# Antibody variants against a bacterial (2Fe-2S)-binding protein

The target is a bacterial (2Fe-2S)-binding protein: MTFQRACSLAEVPTDEALGVNIGAYGVAVARDGDEVFAIQDLCSHAAVALSEGEVADCTVECWLHGSRFDLRTGKPTGLPATEPVATFPVEVRDTPDGPDVYVDTTTTLNGVTPS

The starting antibody Fv, numbered sequentially along each chain, is: VH: EVQLVQSGPELKKPGASVKVSCKASGYTPIFYPMNWVRQAPGQGLEWMGWILIHNGEPTYADDFKGRFVFSLDTSVSTAYLQISSLKAEDTAVYYCERLAKESNWGQGTLVTVSS VL: DIQVTQSPSSLSASVGDRVTITCITSTDIINMLNWYQQKPGKVPKLLISGASRLRPGVPSRFSGSGSGTDFTLTISSLQPEDVATYYCLQTYETPQTFGQGTKVEIK

In silico complex, binder last:
């Protein structure tokens, strides 16, 4: 388990995700209310970044084809996507400058191999 | 805003090699494939393949397996296309393209191969 | 590999005409087809993704439709600045495949 700092919590939008690099992986950091999520940024069904898509109702949309992915499970909610994306452990840590988001890309919550 | 700036036109003889660069400037989103697209004079667009930014893994269309090599230098935010053993039929404009919400194409690099 | 057949190869129409361009794929690709515009001397531009999703900044006279194997790009009222070659691209699997292109001209 190796958590690395992804971003400040303040940087995370409410209506789209924030794309960051963590080690060898692109990560989409998103929030729904008080919960913060980190998923694989590369869409499983199209080679585009999920962080460029809309976040709503605890899902993120692939802007290219309109598939949505559940932020908790990484599962697509409908076609054309059929394969899930990796989900990563997240911690929100307080700092003197405000809360920061930490992500562990060495493990997944859903067992999907990140790409 | 991300801009893709390609290296200038090349005039080569058959049997030579060429290396086309595609430099991303501005804020670089975390994961997208860099696509390479060929357009021979007066002809249509031809998908050559892509390279994944996060791991440098290339995928080539069948006609481009062999003499065509995609690579990255992430320290300078640059993707490369190298073509070895140039043939007259390699004469074309070569584009790099980042498939993103704000779609980005390089300006194209004309490679002319003539004896 | 998925084959993509685009038709017509060229067309000539008057300003204000409705123009349609079709792409037919050899395999069901759901909605995984993009449309590109390349004006003379310019780089290609993505107009439509996912068969029907109009990209930001693209005029509303452009629309896309279809699913499965049959796809259509429509220009509801052709304008002089729409003179270009149009390409579809299947993104369902690698290698991705462009259609042959449709050259659109004004009469």
């Amino acid at each position: 388990m190796t958590f690395q700092r992804a971003c400040s919590l303040a940087e995370v939008p409410t209506d789209e995700a924030l794309g960051v690099n963590i080690g060898a992986y692109g990560v989409a950091v998103a929030r729904d209310g008080d919960e913060v999520f980190a998923i694989q940024d590369l869409c499983s069904h199209a080679a585009v970044a999920l962080s460029e898509g809309e976040v709503a109702d605890c899902t993120v949309e692939c802007w290219l084809h309109g598939s949505r992915f559940d932020l908790r499970t990484g599962k697509p909610t409908g076609l054309p996507a059929t394969e899930p994306v990796a989900t990563f452990p997240v911690e929100v840590r307080d700092t003197p400058d405000g809360p920061d988001v930490y992500v562990d890309t060495t493990t997944t919550l859903n067992g999907v191999t990140p790409s | 805003e991300v801009q893709l700036v390609q290296s200038g036109p090349e005039l080569k003889k058959p049997g030579a090699s060429v290396k086309v660069s595609c430099k991303a400037s501005g804020y670089t989103p975390i994961f997208y494939p860099m696509n390479w697209v060929r357009q021979a004079p007066g002809q249509g667009l031809e998908w050559m393949g892509w390279i994944l930014i996060h791991n440098g893994e290339p995928t080539y269309a069948d006609d481009f397996k062999g003499r065509f090599v995609f690579s990255l230098d992430t320290s300078v935010s640059t993707a490369y296309l190298q073509i070895s053993s140039l043939k007259a039929e390699d004469t074309a404009v070569y584009y790099c393209e980042r498939l993103a919400k704000e779609s980005n194409w390089g300006q194209g690099t004309l490679v002319t191969v003539s004896s | 590999d998925i084959q993509v057949t685009q038709s017509p190869s060229s067309l000539s129409a008057s300003v204000g005409d409705r123009v349609t361009i079709t792409c037919i794929t050899s395999t069901d690709i759901i909605n995984m087809l993009n449309w590109y515009q390349q004006k003379p001397g310019k780089v290609p531009k993505l107009l439509i993704s996912g068969a029907s999703r109009l990209r930001p900044g693209v005029p509303s006279r452009f629309s896309g439709s279809g699913s499965g194997t049959d796809f259509t790009l429509t220009i509801s009222s052709l304008q002089p600045e729409d003179v270009a070659t149009y390409y579809c691209l299947q993104t369902y699997e690698t290698p991705q495949t462009f259609g042959q292109g449709t050259k659109v001209e004004i009469k």

Every structure and binding outcome here is computed, and nothing was measured.

## Around target Leu64 and His65

The first variant combines VH L99I with VL G50L. VH Leu99 rests against target Val48, Trp63 and Leu64, while VL Gly50 makes a backbone-to-backbone hydrogen bond with target Leu64. Should this pair be adopted, the target is predicted to be held far more weakly. The variant has no reliable modelled pose. Leucine may not fit where glycine lets the backbones meet, but either substitution could be responsible.

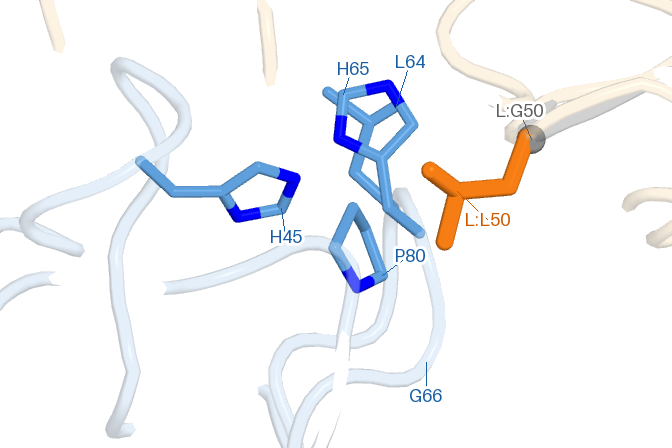
VL G50L laid onto the earlier pose near target Leu64, His65 and Gly66, with the old side chain gray, the new one orange and the target blue. These views use one predicted model apiece and draw its polar contacts as dashes; a bond that most other predictions lack is treated as absent in the text.

VL T91D replaces a threonine that hydrogen-bonds to target His65. Here predicted binding improves, and the variant becomes the working design. Asp91 keeps the bond and also lies snugly against the histidine. A carboxylate is a strong acceptor for an imidazole NH, which may explain the gain.

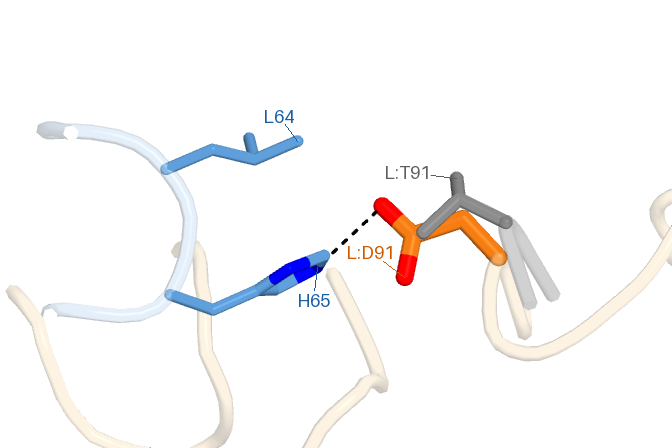
VL T91D beside target Leu64 and His65.

Next, VH R98L accompanies VL D91Y. VH Arg98 has no lasting target contact, and VL Asp91 engages target His65. Introducing both is expected to lower binding, so Asp91 stays. Tyr91 turns to target Leu64, touching it and bonding to its backbone, while Leu98 makes no steady contact. VL Met32 also loses target His65, and VH Trp50 loses target Ala47. Abandoning the histidine is a plausible cost, though R98L may contribute.

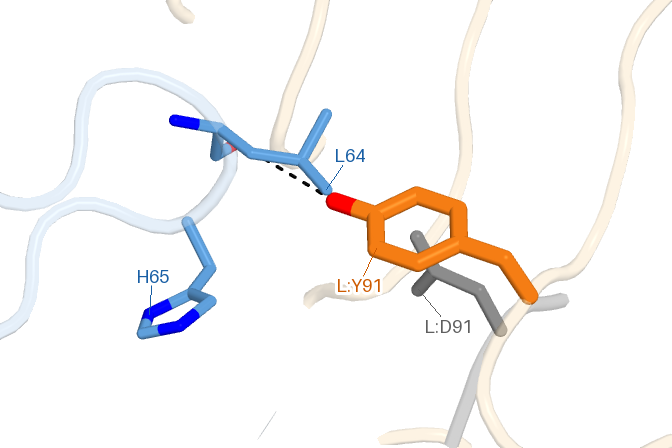
VL D91Y with target Leu64 and His65.

## The heavy-chain loops and their VL neighbors

VH P33Y comes with VL Y92K. VH Pro33 touches target Ala47, whereas VL Tyr92 has no steady partner on the target. Relative to the working design, the pair seems to strongly favor complex formation in the model, and both are carried forward. Tyr33 still meets Ala47, and Lys92 makes no lasting contact. Nearby, VH Tyr32 gains a hydrogen bond to target Asp41, and VH Ile30 settles against target Gly19 and Val20. Removing proline may let CDR-H1 seat better, but neither substitution is tested alone.

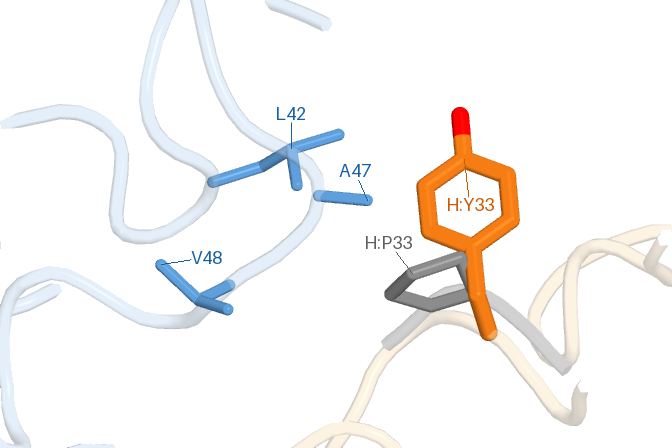
VH P33Y near target Leu42, Ala47 and Val48.

VH L99R and A100P alter adjacent CDR-H3 residues. Leu99 now leans on target Val48, and Ala100 only grazes target Glu52 and Trp63. With both adopted, the predicted hold is much weaker. Arg99 merely brushes Val48 and its surroundings, and Pro100 remains peripheral, although VH Tyr33 gains contact with target Leu42. A charge probably suits this nonpolar patch poorly, and proline may distort the loop.

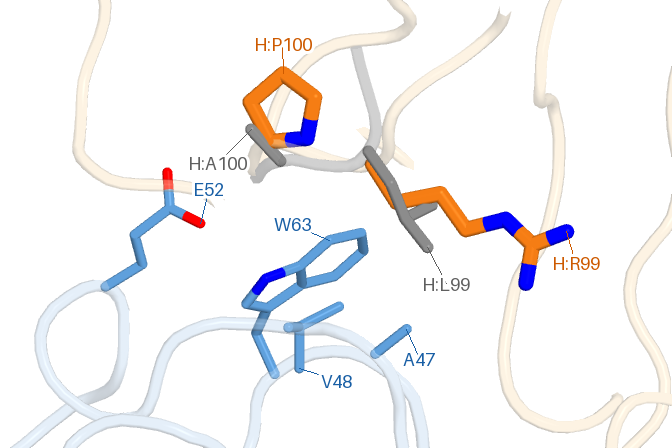
VH L99R and A100P with target Ala47, Val48, Glu52 and Trp63.

VL D91N swaps the carboxylate facing target His65 for an amide. Computed binding suffers. Asn91 retains the hydrogen bond but loses the close fit against the histidine. Because the side chains are nearly the same size, the result points to charge.

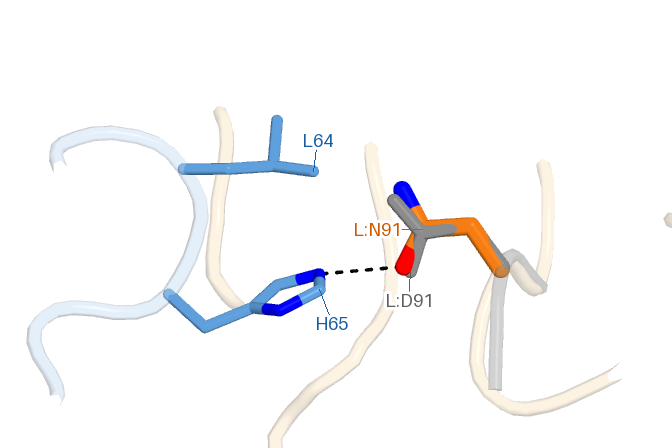
VL D91N beside target Leu64 and His65.

VH L99F is paired with VL S49D. VH Leu99 contacts target Val48, and VL Ser49, a framework residue, touches target Leu64 and bonds to its backbone. Introducing them is predicted to lower binding sharply. Phe99 reaches target Val48, Trp63 and Leu64, while Asp49 still touches Leu64 but bonds to the target His65 backbone instead. VL Gly50 loses its backbone bond, and VL Asp91 its close fit against His65. The broader hydrophobic contact apparently cannot offset this disruption, whichever substitution causes it.

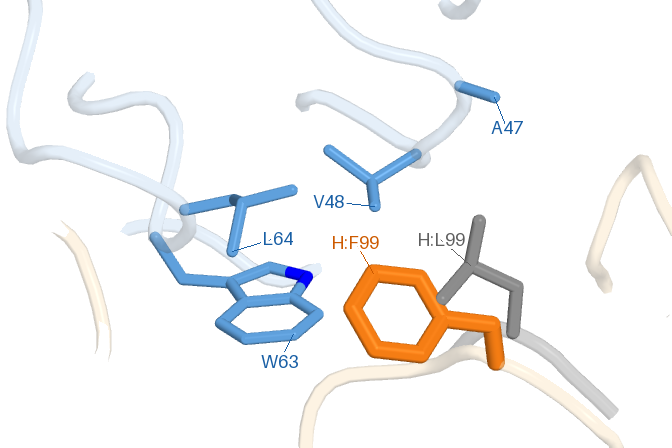
VH L99F among target Ala47, Val48, Trp63 and Leu64.

VL D91T returns the aspartate at target His65 to the original threonine. Relative to the working design, this appears to disfavor the modelled complex. Like asparagine, threonine keeps the hydrogen bond without the snug contact, again suggesting that a neutral partner offers less.

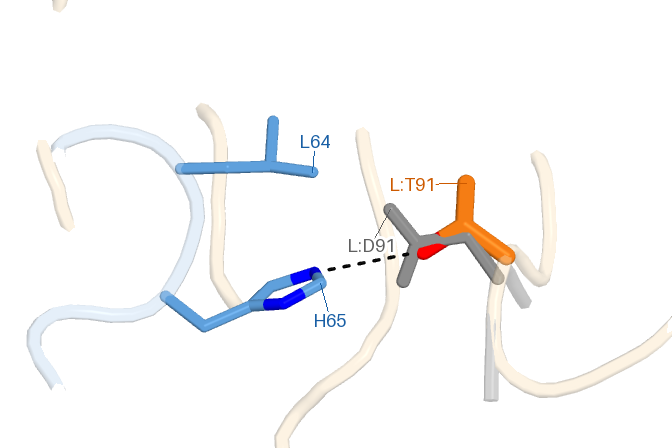
VL D91T beside target Leu64 and His65.

## CDR-H1 and the VL contacts at target His45 and Trp63

VH I30V is combined with VL R55S. VH Ile30 covers target Gly19, Val20 and Asn21, and VL Arg55 lies against target Trp63. If both are adopted, the target is expected to be held more weakly. Val30 reaches only Val20, and Ser55 has no steady contact. Both shorter side chains give up surface, so either could account for the loss.

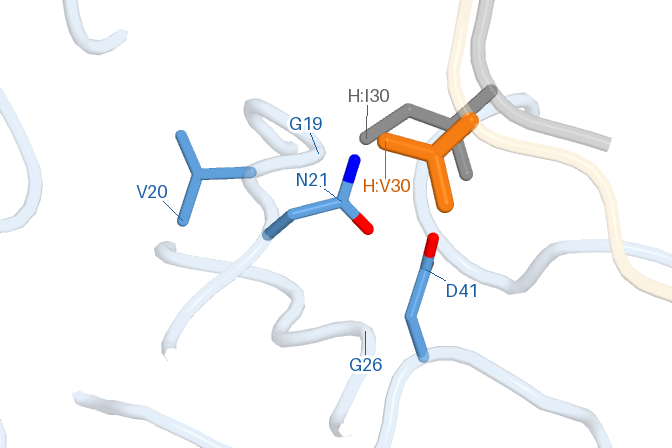
VH I30V near target Gly19, Val20 and Asn21.

The next variant carries VH Y33R and VL M32E. VH Tyr33 touches target Ala47, and VL Met32 sits against target His65 and Pro80. Predicted binding improves, and this becomes the working design. Arg33 bonds to the target Ala46 backbone. Glu32 keeps methionine's contacts and also touches and hydrogen-bonds to target His45. Elsewhere, VL Arg55 gains a bond to the target Trp63 backbone, while VH Trp50 loses target Ala47 and VL Asn31 loses Pro80. Another carboxylate meeting a histidine is an appealing explanation, though the credit cannot be divided.

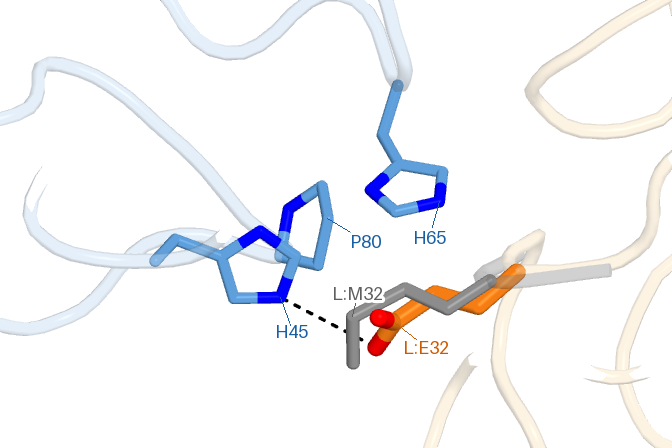
VL M32E with target His45, His65 and Pro80.

VH R33K replaces the arginine bonded to the target Ala46 backbone. Introducing it is predicted to leave binding about the same, and Arg33 is retained. Lys33 trades the bond for contact with target Ala47, which VH Tyr32 now touches too. That particular bond therefore seems dispensable.

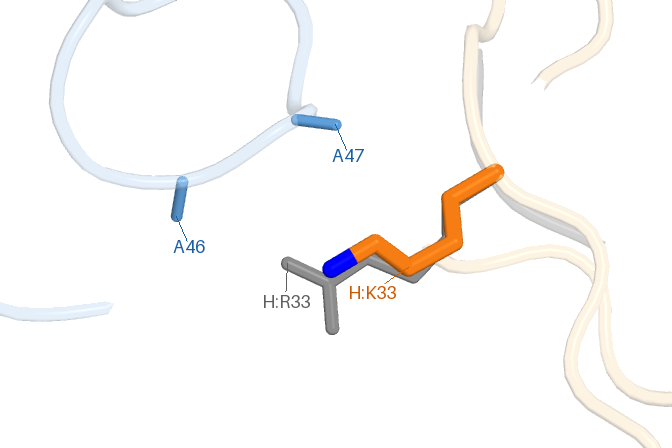
VH R33K beside target Ala46 and Ala47.

## Facing target Glu52 and the Gly19–Asn21 strand

VH A100E is joined by VL D91N. VH Ala100 skims target Glu52 and Trp63, and VL Asp91 bonds to target His65. Relative to the working design, the pair seems to strongly disfavor the computed complex. Glu100 puts a negative charge near Glu52, and Asn91 leaves the histidine and only grazes target Leu64. New contacts from VH Arg33 to target Ala47 and VL Asn31 to target Pro80 do not compensate. D91N was already unfavorable alone, and repulsion probably adds to the cost.

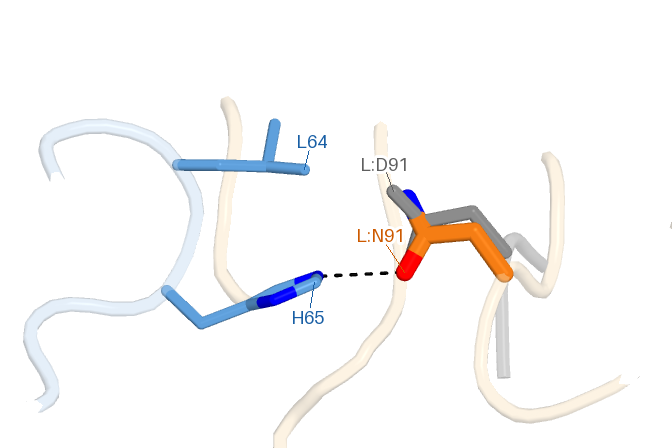
VL D91N with target Leu64 and His65.

VH I30E puts an acid in place of the isoleucine covering target Gly19, Val20 and Asn21. With this substitution, the predicted hold is weaker. Glu30 leaves that strand and makes only glancing contact with target Asp41, Ala49 and Glu52. Lost hydrophobic contact is the likely cause, perhaps compounded by the nearby acids.

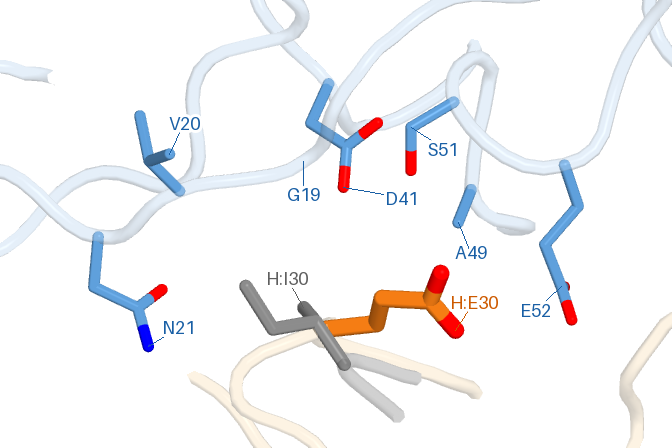
VH I30E with target Gly19, Val20, Asn21, Asp41 and Glu52.

VH I30T changes the same strand-covering isoleucine to a smaller, polar residue. Computed binding suffers. Thr30 only brushes target Gly19, Asn21, Asp41, Ala49 and Ser51. Threonine is uncharged and shares isoleucine's branching, so nonpolar bulk appears to be what counts.

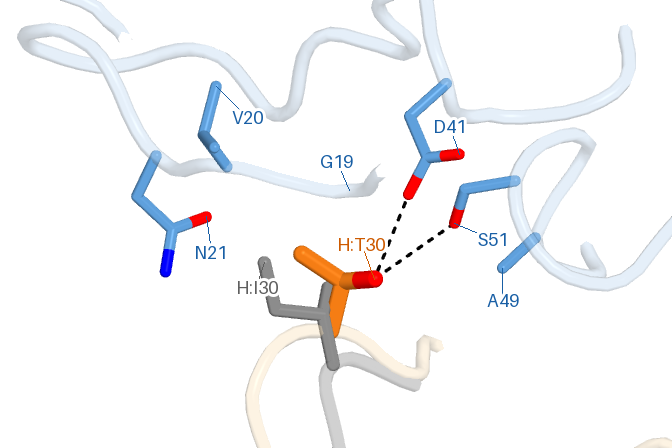
VH I30T near target Gly19, Val20, Asn21 and Asp41.

VH A100F comes with VL S49T. VH Ala100 sits loosely by target Glu52 and Trp63, and VL Ser49 touches target Leu64 and bonds to its backbone. Introducing both is expected to lower binding greatly. Phe100 presses against Glu52, and Thr49 preserves serine's contacts. VH Leu99 gains contact with Leu64 and VH Lys101 a salt bridge to target Glu16, while VL Arg55 loses its bond to the Trp63 backbone. These contacts do not readily explain so large a drop.

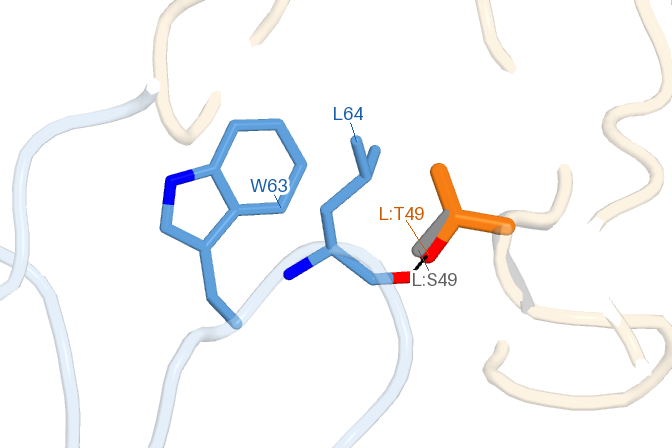
VL S49T beside target Trp63 and Leu64.

## The interface as a whole

The best design carries VH P33R with VL M32E, T91D and Y92K. It has a confidently modelled interface and is predicted to bind far better than the start: VH: EVQLVQSGPELKKPGASVKVSCKASGYTPIFYRMNWVRQAPGQGLEWMGWILIHNGEPTYADDFKGRFVFSLDTSVSTAYLQISSLKAEDTAVYYCERLAKESNWGQGTLVTVSS VL: DIQVTQSPSSLSASVGDRVTITCITSTDIINELNWYQQKPGKVPKLLISGASRLRPGVPSRFSGSGSGTDFTLTISSLQPEDVATYYCLQDKETPQTFGQGTKVEIK

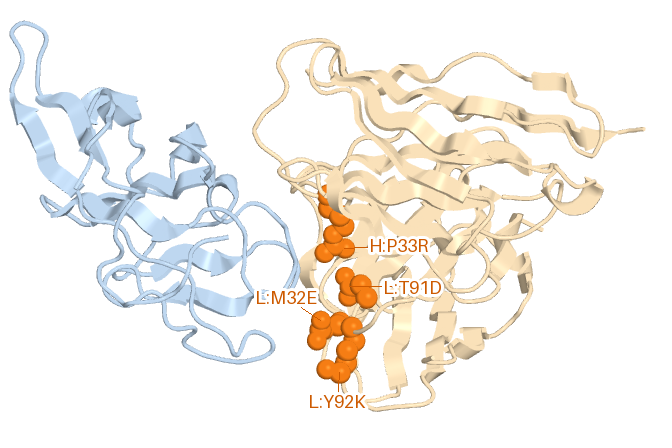
The final complex, with the target pale blue, the binder pale orange and side chains that differ from the start as orange spheres.

The predictions favor carboxylates facing the target's histidines: VL Asp91 at His65 and, less certainly, VL Glu32 at His45. They also favor hydrophobic bulk at VH Ile30, over the target's Gly19–Asn21 strand. Beside it, VH Tyr32 bonds to target Asp41, and arginine or lysine serves about equally at VH 33.

Around target Trp63 and Leu64, the preferred design keeps VH Leu99, small residues at VL Ser49 and Gly50, and VL Leu46 and Arg55 against the tryptophan. VH Lys101 bonds with target Glu52, and VL Arg53 forms a salt bridge with target Glu61, though neither antibody position is varied.

The predictions argue against neutral residues at VL 91 and polar ones at VH 30. Changes at VH 99 and 100 or VL 49 and 50 also look risky, especially an acid near target Glu52, although these are only seen in pairs.